Side-chain replacements in a minibinder against Helicobacter pylori NusG

The starting design is a 67-residue minibinder that lays two helices across a patch of strands and loops on NusG, a transcription termination/antitermination protein from Helicobacter pylori. All structures and outcomes here come from computation, not from experiment.

Target sequence: MMDWYAIQTYSGSEQSVKKAIENLANDHDIRDRIQEIIVPTEDIIEVSKKSKTKVMERSLYPGYVFIKVDLDTVLWHKIQSLPRVSRFIGENKKPTPLSEADIGHILEKMNNRAAPKPKIFFEQGEVVRVVEGPFANFTATVEEYDVEHRKLKLNVSIFGRTTPIEILYSQVEKII

Starting design: PPPYTEEELREMWRELIRKQRNPLRYLEENGGSMTIEEIEQIYQVLIIVNEIMEEVYNEMEEIRRRQ

Co-folded model of the target and the binder:
């Protein structure tokens, strides 16, 4: 019977563990028992001083790998013996299948990934130039940032007077 | 702080004219598709530019009156 399980790994080892399990699945006896192995990720944007954006992947659940598998005691111990695997998640130190609600939520979160989310690359008080929109070419200082909505609150300075504006991360560039 | 010279005030005036140009153009071209909050931000900036322009004008008039 194929059920979903969570495997706890060392943080940062999620992809290595996935690959190790895939290599186990090259064994003829195991191949048909492992249906799916997922490491849920999201894309993030990293903005550098050289004005280049780079898309990177980040784990949604650091330290966890999810597997759909027909699990028995032998396969459980084989997987748990792999490097950087801590344990299967479950009650009384035995693997417990994830509920359909839990795995449904995880899969929905993966499938609802939209555009990459920015990592925080601005500091309060940092000077930026607006490059798009009605305030293009204005100079401003960063007041706050909102990672969830990918917005910056800036104070635009006009001959010593300031006024707040709110714009997208993509609409500014840093000044050295 | 020392007062601005007449030449400094003229340069400030030119810069203020430039600073209002893009927000006004953007409002004309896009005003029908903008949220109230976006429009309000443009007006807040334009209000400050206009206030500073009035101050610059008054200071230039004060300099001319002294001459």
């Amino acid at each position: 019977m194929m059920d979903w399980y969570a495997i706890q790994t060392y943080s940062g080892s999620e992809q290595s563990v996935k690959k190790a399990i895939e290599n186990l699945a090259n064994d003829h006896d195991i191949r048909d028992r492992i249906q799916e192995i997922i490491v849920p990720t999201e894309d993030i944007i990293e903005v550098s001083k050289k004005s280049k954006t780079k898309v990177m992947e980040r784990s949604l659940y650091p330290g966890y790998v999810f597997i759909k598998v027909d699990l028995d005691t032998v396969l459980w111990h084989k997987i748990q013996s792999l490097p950087r695997v801590s344990r299967f998640i479950g009650e009384n130190k035995k693997p417990t299948p994830l509920s359909e609600a839990d795995i449904g939520h995880i899969l929905e979160k993966m499938n609802n990934r939209a555009a990459p989310k920015p990592k925080i690359f601005f500091e309060q008080g940092e000077v930026v130039r607006v490059v798009e929109g009605p305030f293009a070419n204005f100079t401003a200082t960063v007041e706050e940032y909102d990672v969830e909505h990918r917005k910056l609150k800036l104070n635009v300075s006009i001959f010593g007077r300031t006024t707040p504006i709110e714009i997208l991360y993509s609409q500014v560039e840093k000044i050295i | 702080p020392p007062p601005y010279t007449e030449e400094e005030l003229r340069e400030m005036w030119r810069e203020l004219i430039r600073k209002q140009r893009n927000p006004l153009r953007y409002l004309e071209e896009n005003g029908g598709s903008m949220t109230i909050e976006e429009i309000e931000q443009i007006y807040q900036v334009l209000i400050i530019v206009n206030e500073i322009m009035e101050e610059v004008y008054n200071e230039m008039e004060e300099i001319r009156r002294r001459q």

On binder helix 1, Met12, Glu15 and Leu16 gather around target Phe159, while Lys19 and Pro23 lean on target Phe138. Asn22 hydrogen-bonds to the backbone of target Gly133 and Pro134, and Tyr26 rests against the same pair.

On binder helix 2, Gln41, Ile42 and Val45 share target Phe135, and Gln41 also hydrogen-bonds to the backbone of target Glu166. Further along, Ile48, Val49 and Ile52 cover target Ile158, while Glu51 and Glu55 form salt bridges with target Arg161. This design is the first lead, and each variant is built on the current lead and compared with it.

1. For this binder, p.Glu15Phe + p.Asn22Trp + p.Ile42Phe + p.Ile52Arg is predicted to hinder binding severely. The variant cannot be placed reliably, so its contacts are unknown. Three interface side chains become bulky aromatics, and a positive charge replaces the isoleucine beside target Ile158 and Arg161. Crowding and charge repulsion are both plausible, but no single replacement can be blamed.

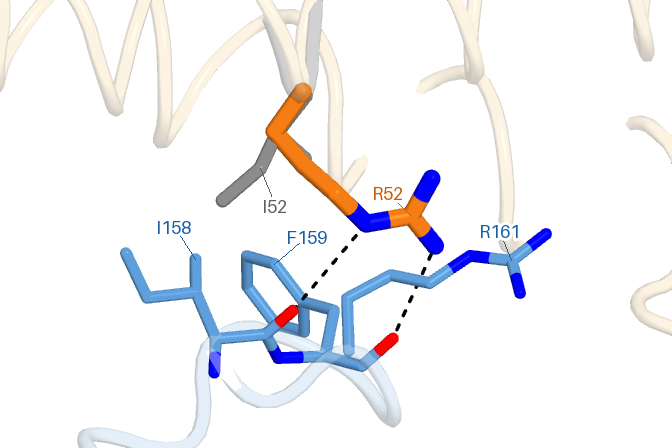
Binder p.Ile52Arg near target Ile158, Phe159 and Arg161, with the old binder overlaid on the new pose, the old side chain gray, the new one orange and target residues blue. In every panel, a dashed line is a polar contact in that particular model; the text follows the consensus of the predictions, so the two can differ.

2. Placed in the current lead, p.Leu16Trp + p.Pro23Leu shifts predicted binding very unfavorably. Binder Leu16 lies against target Phe159 and binder Pro23 against target Phe138, but once they are replaced no trustworthy arrangement emerges. Tryptophan may be too large for the space leucine fills, although this pair does not separate the two effects.

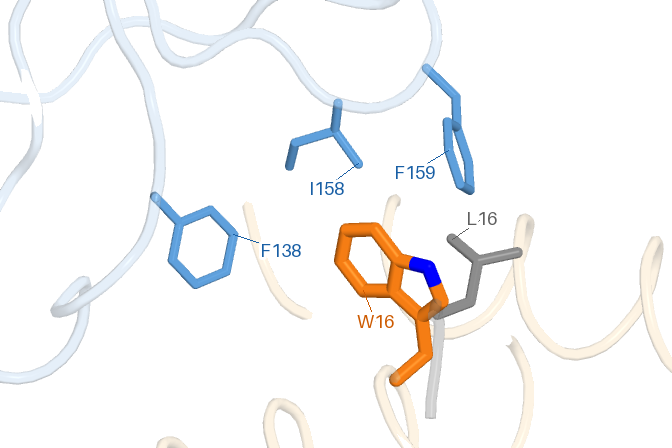
Binder p.Leu16Trp with target Phe138, Ile158 and Phe159.

3. The modelled grip of the p.Tyr26Phe + p.Gln41Leu variant loosens. Binder Phe26 still meets target Gly133 and Pro134, and binder Leu41 still meets target Phe135 and Ile165. Leucine has no side-chain amide, however, so the hydrogen bond to the backbone of target Glu166 disappears. That is the likeliest cost, though the missing tyrosine hydroxyl could also matter. The starting design remains the lead.

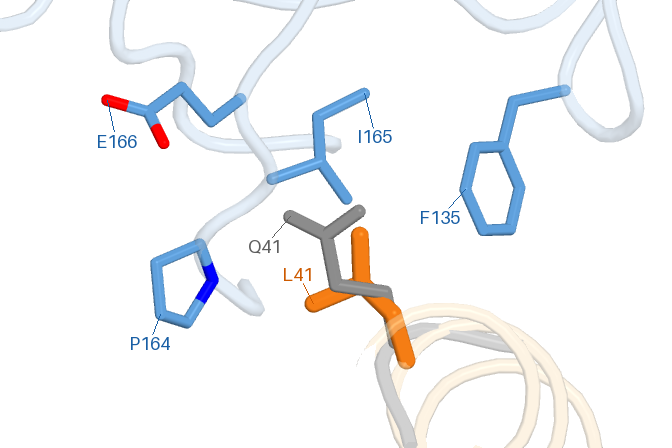
Binder p.Gln41Leu with target Phe135, Pro164, Ile165 and Glu166.

4. For this binder, p.Gln44Arg + p.Ile52Leu is predicted to help binding. Binder Gln44 only grazes target Thr163, whereas the longer arginine donates a hydrogen bond to the backbone of target Pro164. Binder Leu52 stays against target Ile158 and Arg161, and that isoleucine gains binder Lys19 as a neighbor while losing binder Val49. The new bond is an appealing explanation, but it is not tested alone. Both replacements are carried forward.

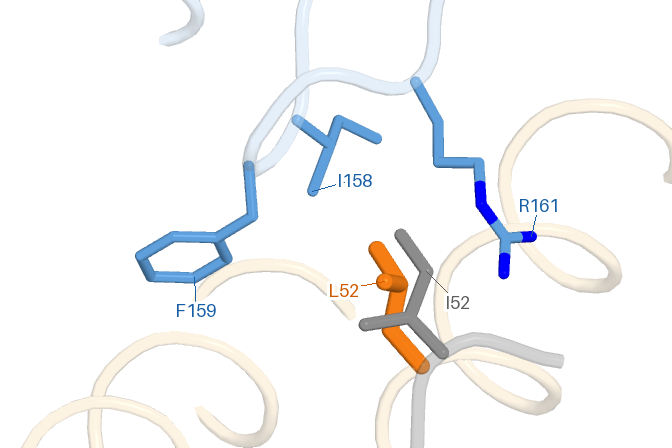
Binder p.Ile52Leu with target Ile158, Phe159 and Arg161.

5. Added to the current lead, p.Asn22His + p.Ile48Val shifts computed binding favorably. Histidine keeps the backbone hydrogen bond to target Gly133 and trades the one to target Pro134 for contact with that proline and target Ala136. The smaller binder Val48 retains target Arg161 but lets go of target Ile158 and Thr163. A flat ring that can also hydrogen-bond may suit this loop, though the trimmed side chain could contribute too. This variant becomes the lead.

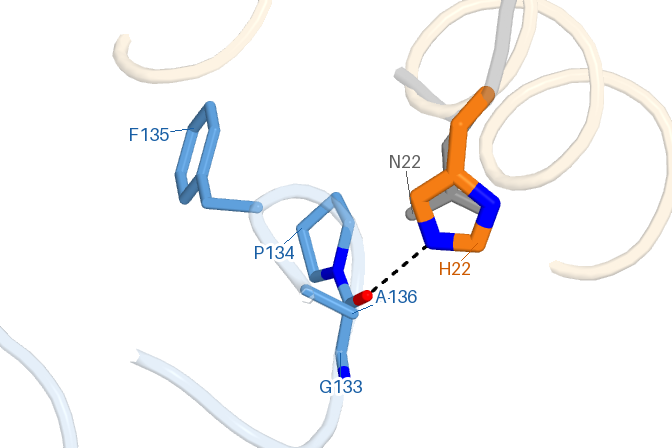
Binder p.Asn22His with target Gly133, Pro134, Phe135 and Ala136.

6. The predicted grip of the p.Pro23Met + p.Ile42Val + p.Leu52Ile + p.Arg66Gln variant neither tightens nor loosens appreciably. Binder Met23 reaches target Pro134 and Phe135 in addition to Phe138. Binder positions 42 and 52 keep their partners, and position 66 stays out of the interface. The binder also moves, bringing its Trp13 against target Lys52 and Val55 and its Ile17 against that valine. The added contacts bring no net gain, and the lead is unchanged.

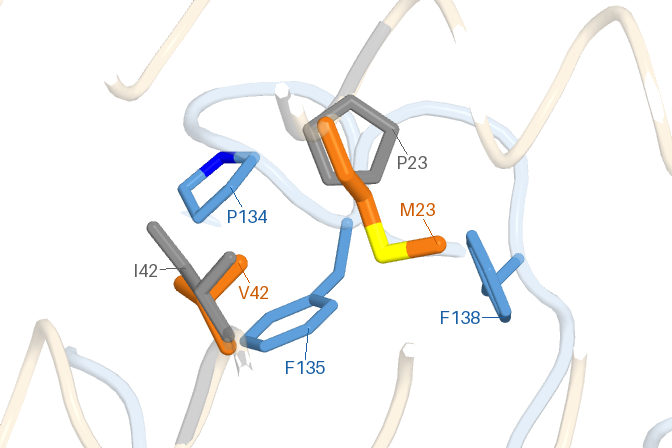
Binder p.Pro23Met + p.Ile42Val with target Pro134, Phe135 and Phe138, the old binder overlaid on the new pose.

7. For this binder, p.Pro23Met + p.Leu52Ile is predicted to be roughly binding-neutral. Methionine again spreads across target Pro134, Phe135 and Phe138, and isoleucine takes over leucine's contacts with target Ile158 and Arg161. The binder repositions so that its Lys19 hydrogen-bonds to the backbone of target Asn137, while its Gln20 and Leu24 touch target Glu91. A wider footprint again proves insufficient, and the variant is set aside.

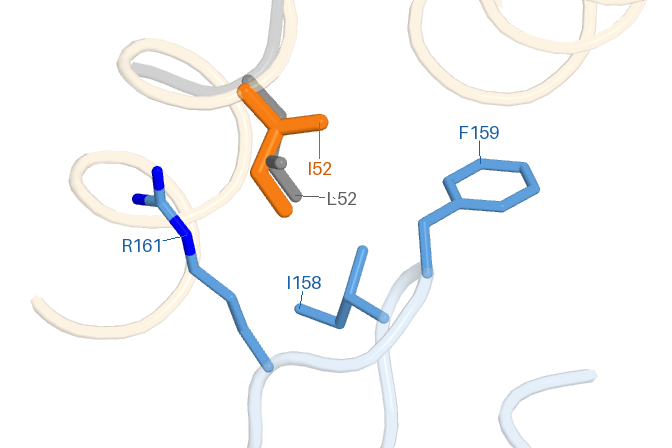
Binder p.Leu52Ile with target Ile158, Phe159 and Arg161, the old binder superimposed on the new pose.

8. In the current lead, p.Arg14Gln + p.Ile17Val leaves expected binding about where it was. Both positions lie on binder helix 1, and neither engages the target consistently before or after replacement. That probably explains why losing a charge and a methyl group matters so little. Neither change is kept.

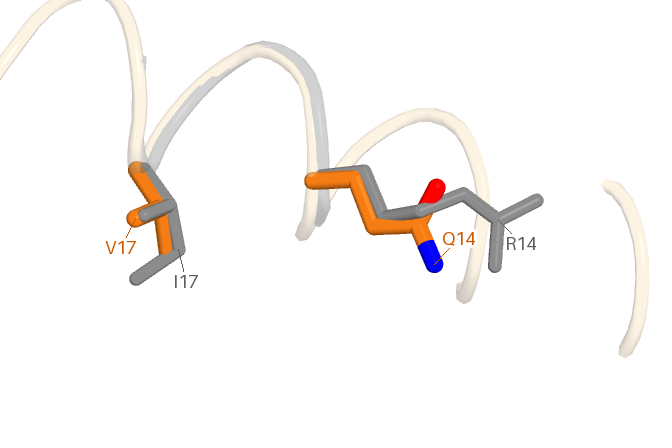
Binder p.Arg14Gln + p.Ile17Val, with no target residue near enough to draw.

9. The computed grip of the p.Ile17Ala + p.Lys19Gln + p.Pro23Leu + p.Tyr26Trp variant stays about the same. Binder Ala17 is outside the interface, Gln19 keeps target Phe138 but loses target Ile158, and Trp26 covers the same loop as tyrosine. Binder position 23 exchanges target Phe138 for target Pro134 and Phe135. Meanwhile, binder Val48 and Val49 pick up target Ile158, and the hydrogen bond from binder His22 moves from target Gly133 to Pro134. Leucine being tolerated at 23 points toward Trp16 as the trouble in variant 2, although the backgrounds differ. The lead stands.

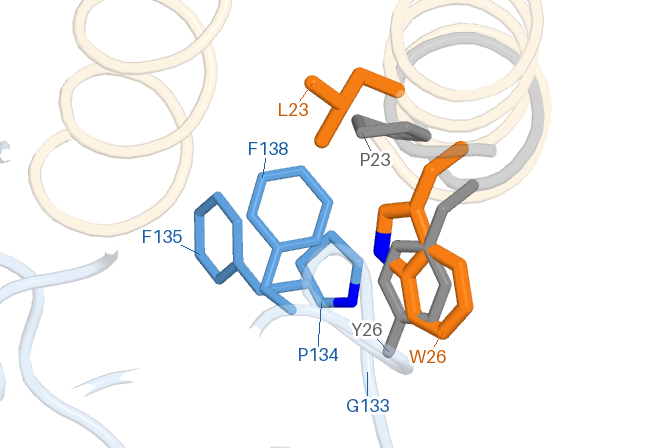
Binder p.Pro23Leu + p.Tyr26Trp with target Gly133, Pro134, Phe135 and Phe138.

10. For this binder, p.Ile42Val + p.Val45Phe is predicted to hinder binding. Binder Val42 keeps its partners, and Phe45 adds target Thr163 to target Phe135 and Phe138. Other contacts form, including binder Leu16 with target Ile158, but binder Gln41 comes away from target Phe135. Since Val42 is tolerated in variant 6, the likelier problem is a large ring wedged where valine fits. The pair is dropped.

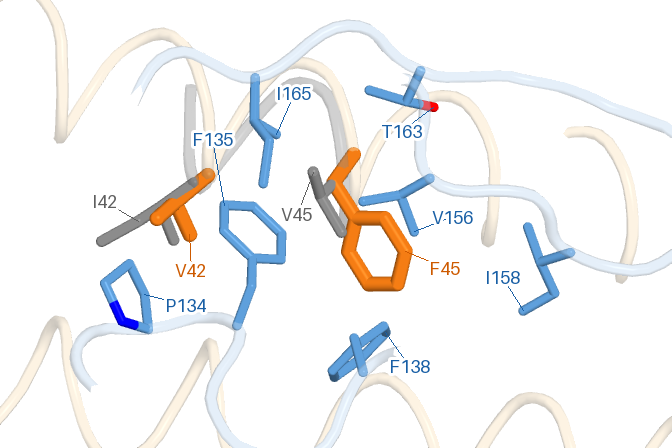
Binder p.Ile42Val + p.Val45Phe with target residues including Phe135, Phe138 and Thr163.

11. Placed in the current lead, p.Glu15Phe + p.Val45Tyr shifts modelled binding very unfavorably. Binder Phe15 touches target Ile158 as well as Phe159, and binder Tyr45 extends beyond valine's contacts to target Val156 and Thr163. Once more, binder Gln41 loses target Phe135, suggesting that an aromatic at 45 disturbs its neighbors. Burying a hydroxyl or removing the glutamate might add to the penalty. Neither replacement is kept.

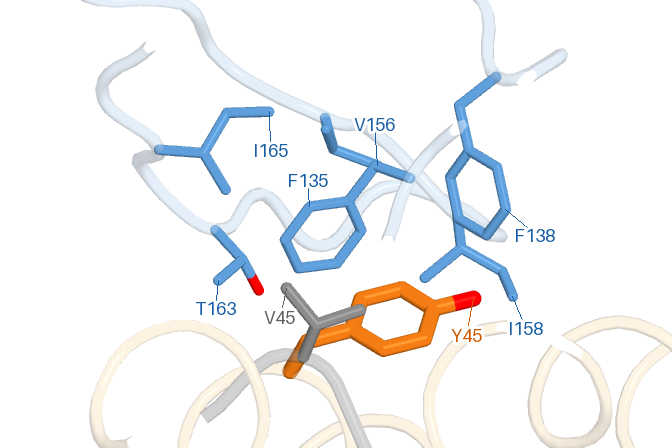
Binder p.Val45Tyr with target residues including Phe135, Phe138, Val156 and Thr163.

12. The predicted grip of the p.His22Phe + p.Ile42Leu variant loosens. Phenylalanine preserves the contacts with target Pro134 and Ala136 but lacks a ring nitrogen to hydrogen-bond to target Gly133. Binder Leu42 remains against target Pro134 and Phe135. The lost bond may be the cause, and new contacts elsewhere, including a salt bridge from binder Glu38 to target Arg84, do not rescue the variant. The lead stays as it is.

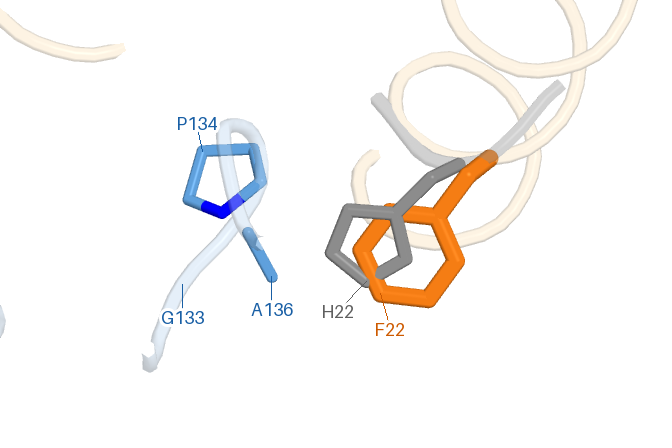
Binder p.His22Phe with target Gly133, Pro134 and Ala136, the old binder overlaid on the new pose.

13. For this binder, p.His22Trp + p.Gln41Trp + p.Ile42Met + p.Leu52Gln is expected to hinder binding greatly. No dependable placement emerges, so only the old contacts offer clues. The residues that hydrogen-bond to target Gly133 and Glu166 both become bulky, and a polar amide replaces the leucine against target Ile158. Any of the replacements could contribute, and none is carried forward.

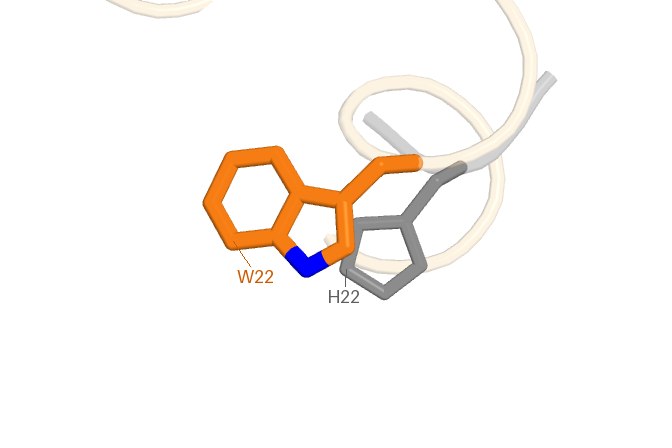
Binder p.His22Trp, with the old binder overlaid on the new pose and no target residue near enough to draw.

14. Introduced into the current lead, p.Pro1Gly + p.Pro23Met + p.Ile42Val + p.Leu52Ile shifts predicted binding favorably. Binder Met23 spans target Phe135 and Phe138, where proline reaches only the latter, and its flexible, sulfur-containing chain is a reasonable match for aromatic rings. Binder Val42 and Ile52 keep the existing partners, while Gly1 makes no lasting contact. Variant 6, though, has the same three interface replacements with a shifted pose and no gain, so the contacts do not fully explain this result. All four replacements enter the lead.

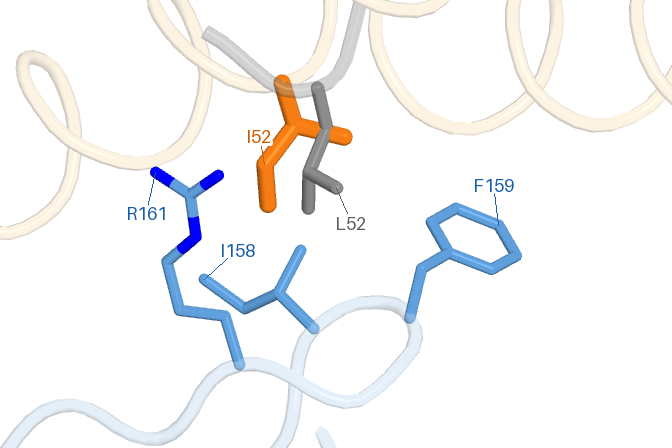
Binder p.Leu52Ile with target Ile158, Phe159 and Arg161.

15. The modelled grip of the p.Lys19Gln + p.His22Asn + p.Tyr26Trp + p.Asn30Phe variant is essentially unchanged. Binder Gln19 stays on target Phe138, and Asn22 again hydrogen-bonds to target Gly133 and Pro134. Binder Trp26 adds target Tyr61, while the previously unengaged position 30 meets target Tyr64 and Phe66, with a backbone hydrogen bond to the former. Binder Arg25 also pairs with target Asp102. Reaching this neighboring surface brings no evident advantage, so the lead is retained.

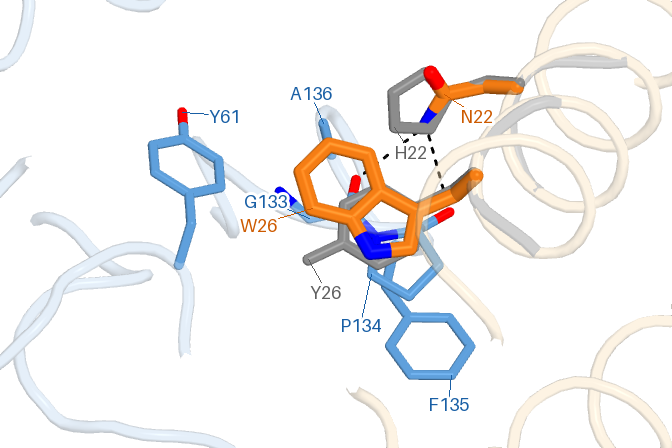
Binder p.His22Asn + p.Tyr26Trp with target Tyr61 and Gly133 through Ala136, the old binder superimposed on the new pose.

16. For this binder, p.Leu16Ser + p.His22Trp + p.Gln41Arg + p.Val42Leu is predicted to hinder binding severely. The small, polar Ser16 hardly reaches target Phe159. Binder Arg41 swaps the backbone hydrogen bond at target Glu166 for a salt bridge, and both it and Leu42 lose target Phe135. Binder Trp22 still hydrogen-bonds to the target loop, so poorer coverage of the two phenylalanines seems the more likely cause. The variant is discarded.

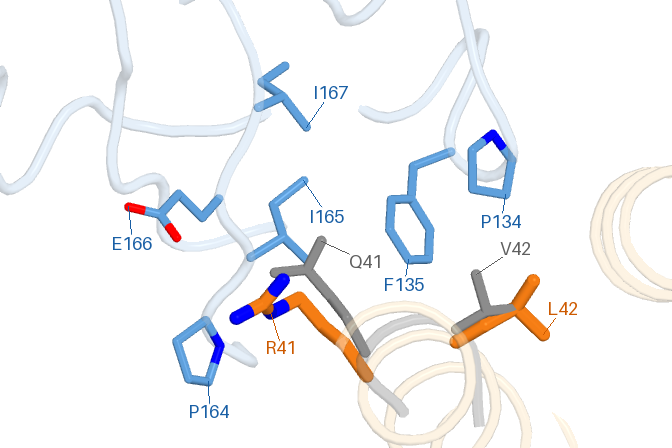
Binder p.Gln41Arg + p.Val42Leu with target Pro134, Phe135 and Pro164 through Ile167.

The best design overall is variant 14, which has a confidently modelled interface and far better predicted binding than the start. It carries p.Pro1Gly + p.Asn22His + p.Pro23Met + p.Ile42Val + p.Gln44Arg + p.Ile48Val, with position 52 back at isoleucine.

Final design: GPPYTEEELREMWRELIRKQRHMLRYLEENGGSMTIEEIEQVYRVLIVVNEIMEEVYNEMEEIRRRQ

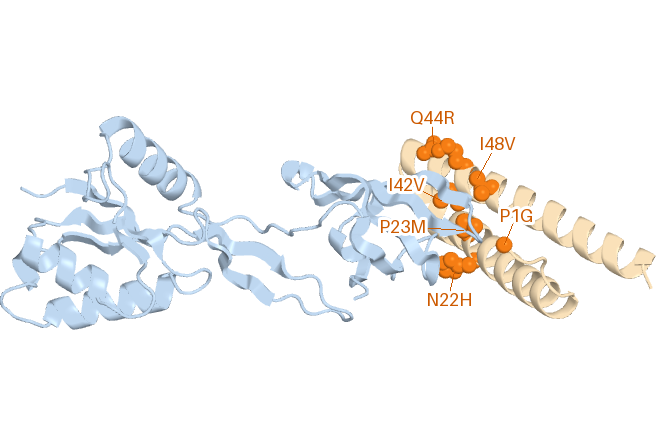
The final complex, with the target pale blue, the binder pale orange and side chains that differ from the start shown as orange spheres.

Against this target, the predictions favor modestly sized hydrophobic side chains over its Phe135, Phe138, Ile158 and Phe159. On the binder, that means Met12, Leu16 and Met23 on helix 1, with valine or isoleucine at 42, valines at 45, 48 and 49, and isoleucine or leucine at 52 on helix 2.

Around that core, they favor polar groups that reach the target backbone: binder His22 or Asn22 for target Gly133, and binder Gln41 for target Glu166. Binder Glu51 and Glu55 complement target Arg161, though neither is varied. Binder Arg44 arrives with a predicted gain, but its hydrogen bond is not among the final contacts.

The predictions disfavor aromatics at binder position 45, much larger or small polar residues at 16, and side chains unable to hydrogen-bond at 22 or 41. Extra peripheral contacts offer little. Because every variant combines replacements, these preferences remain inferences.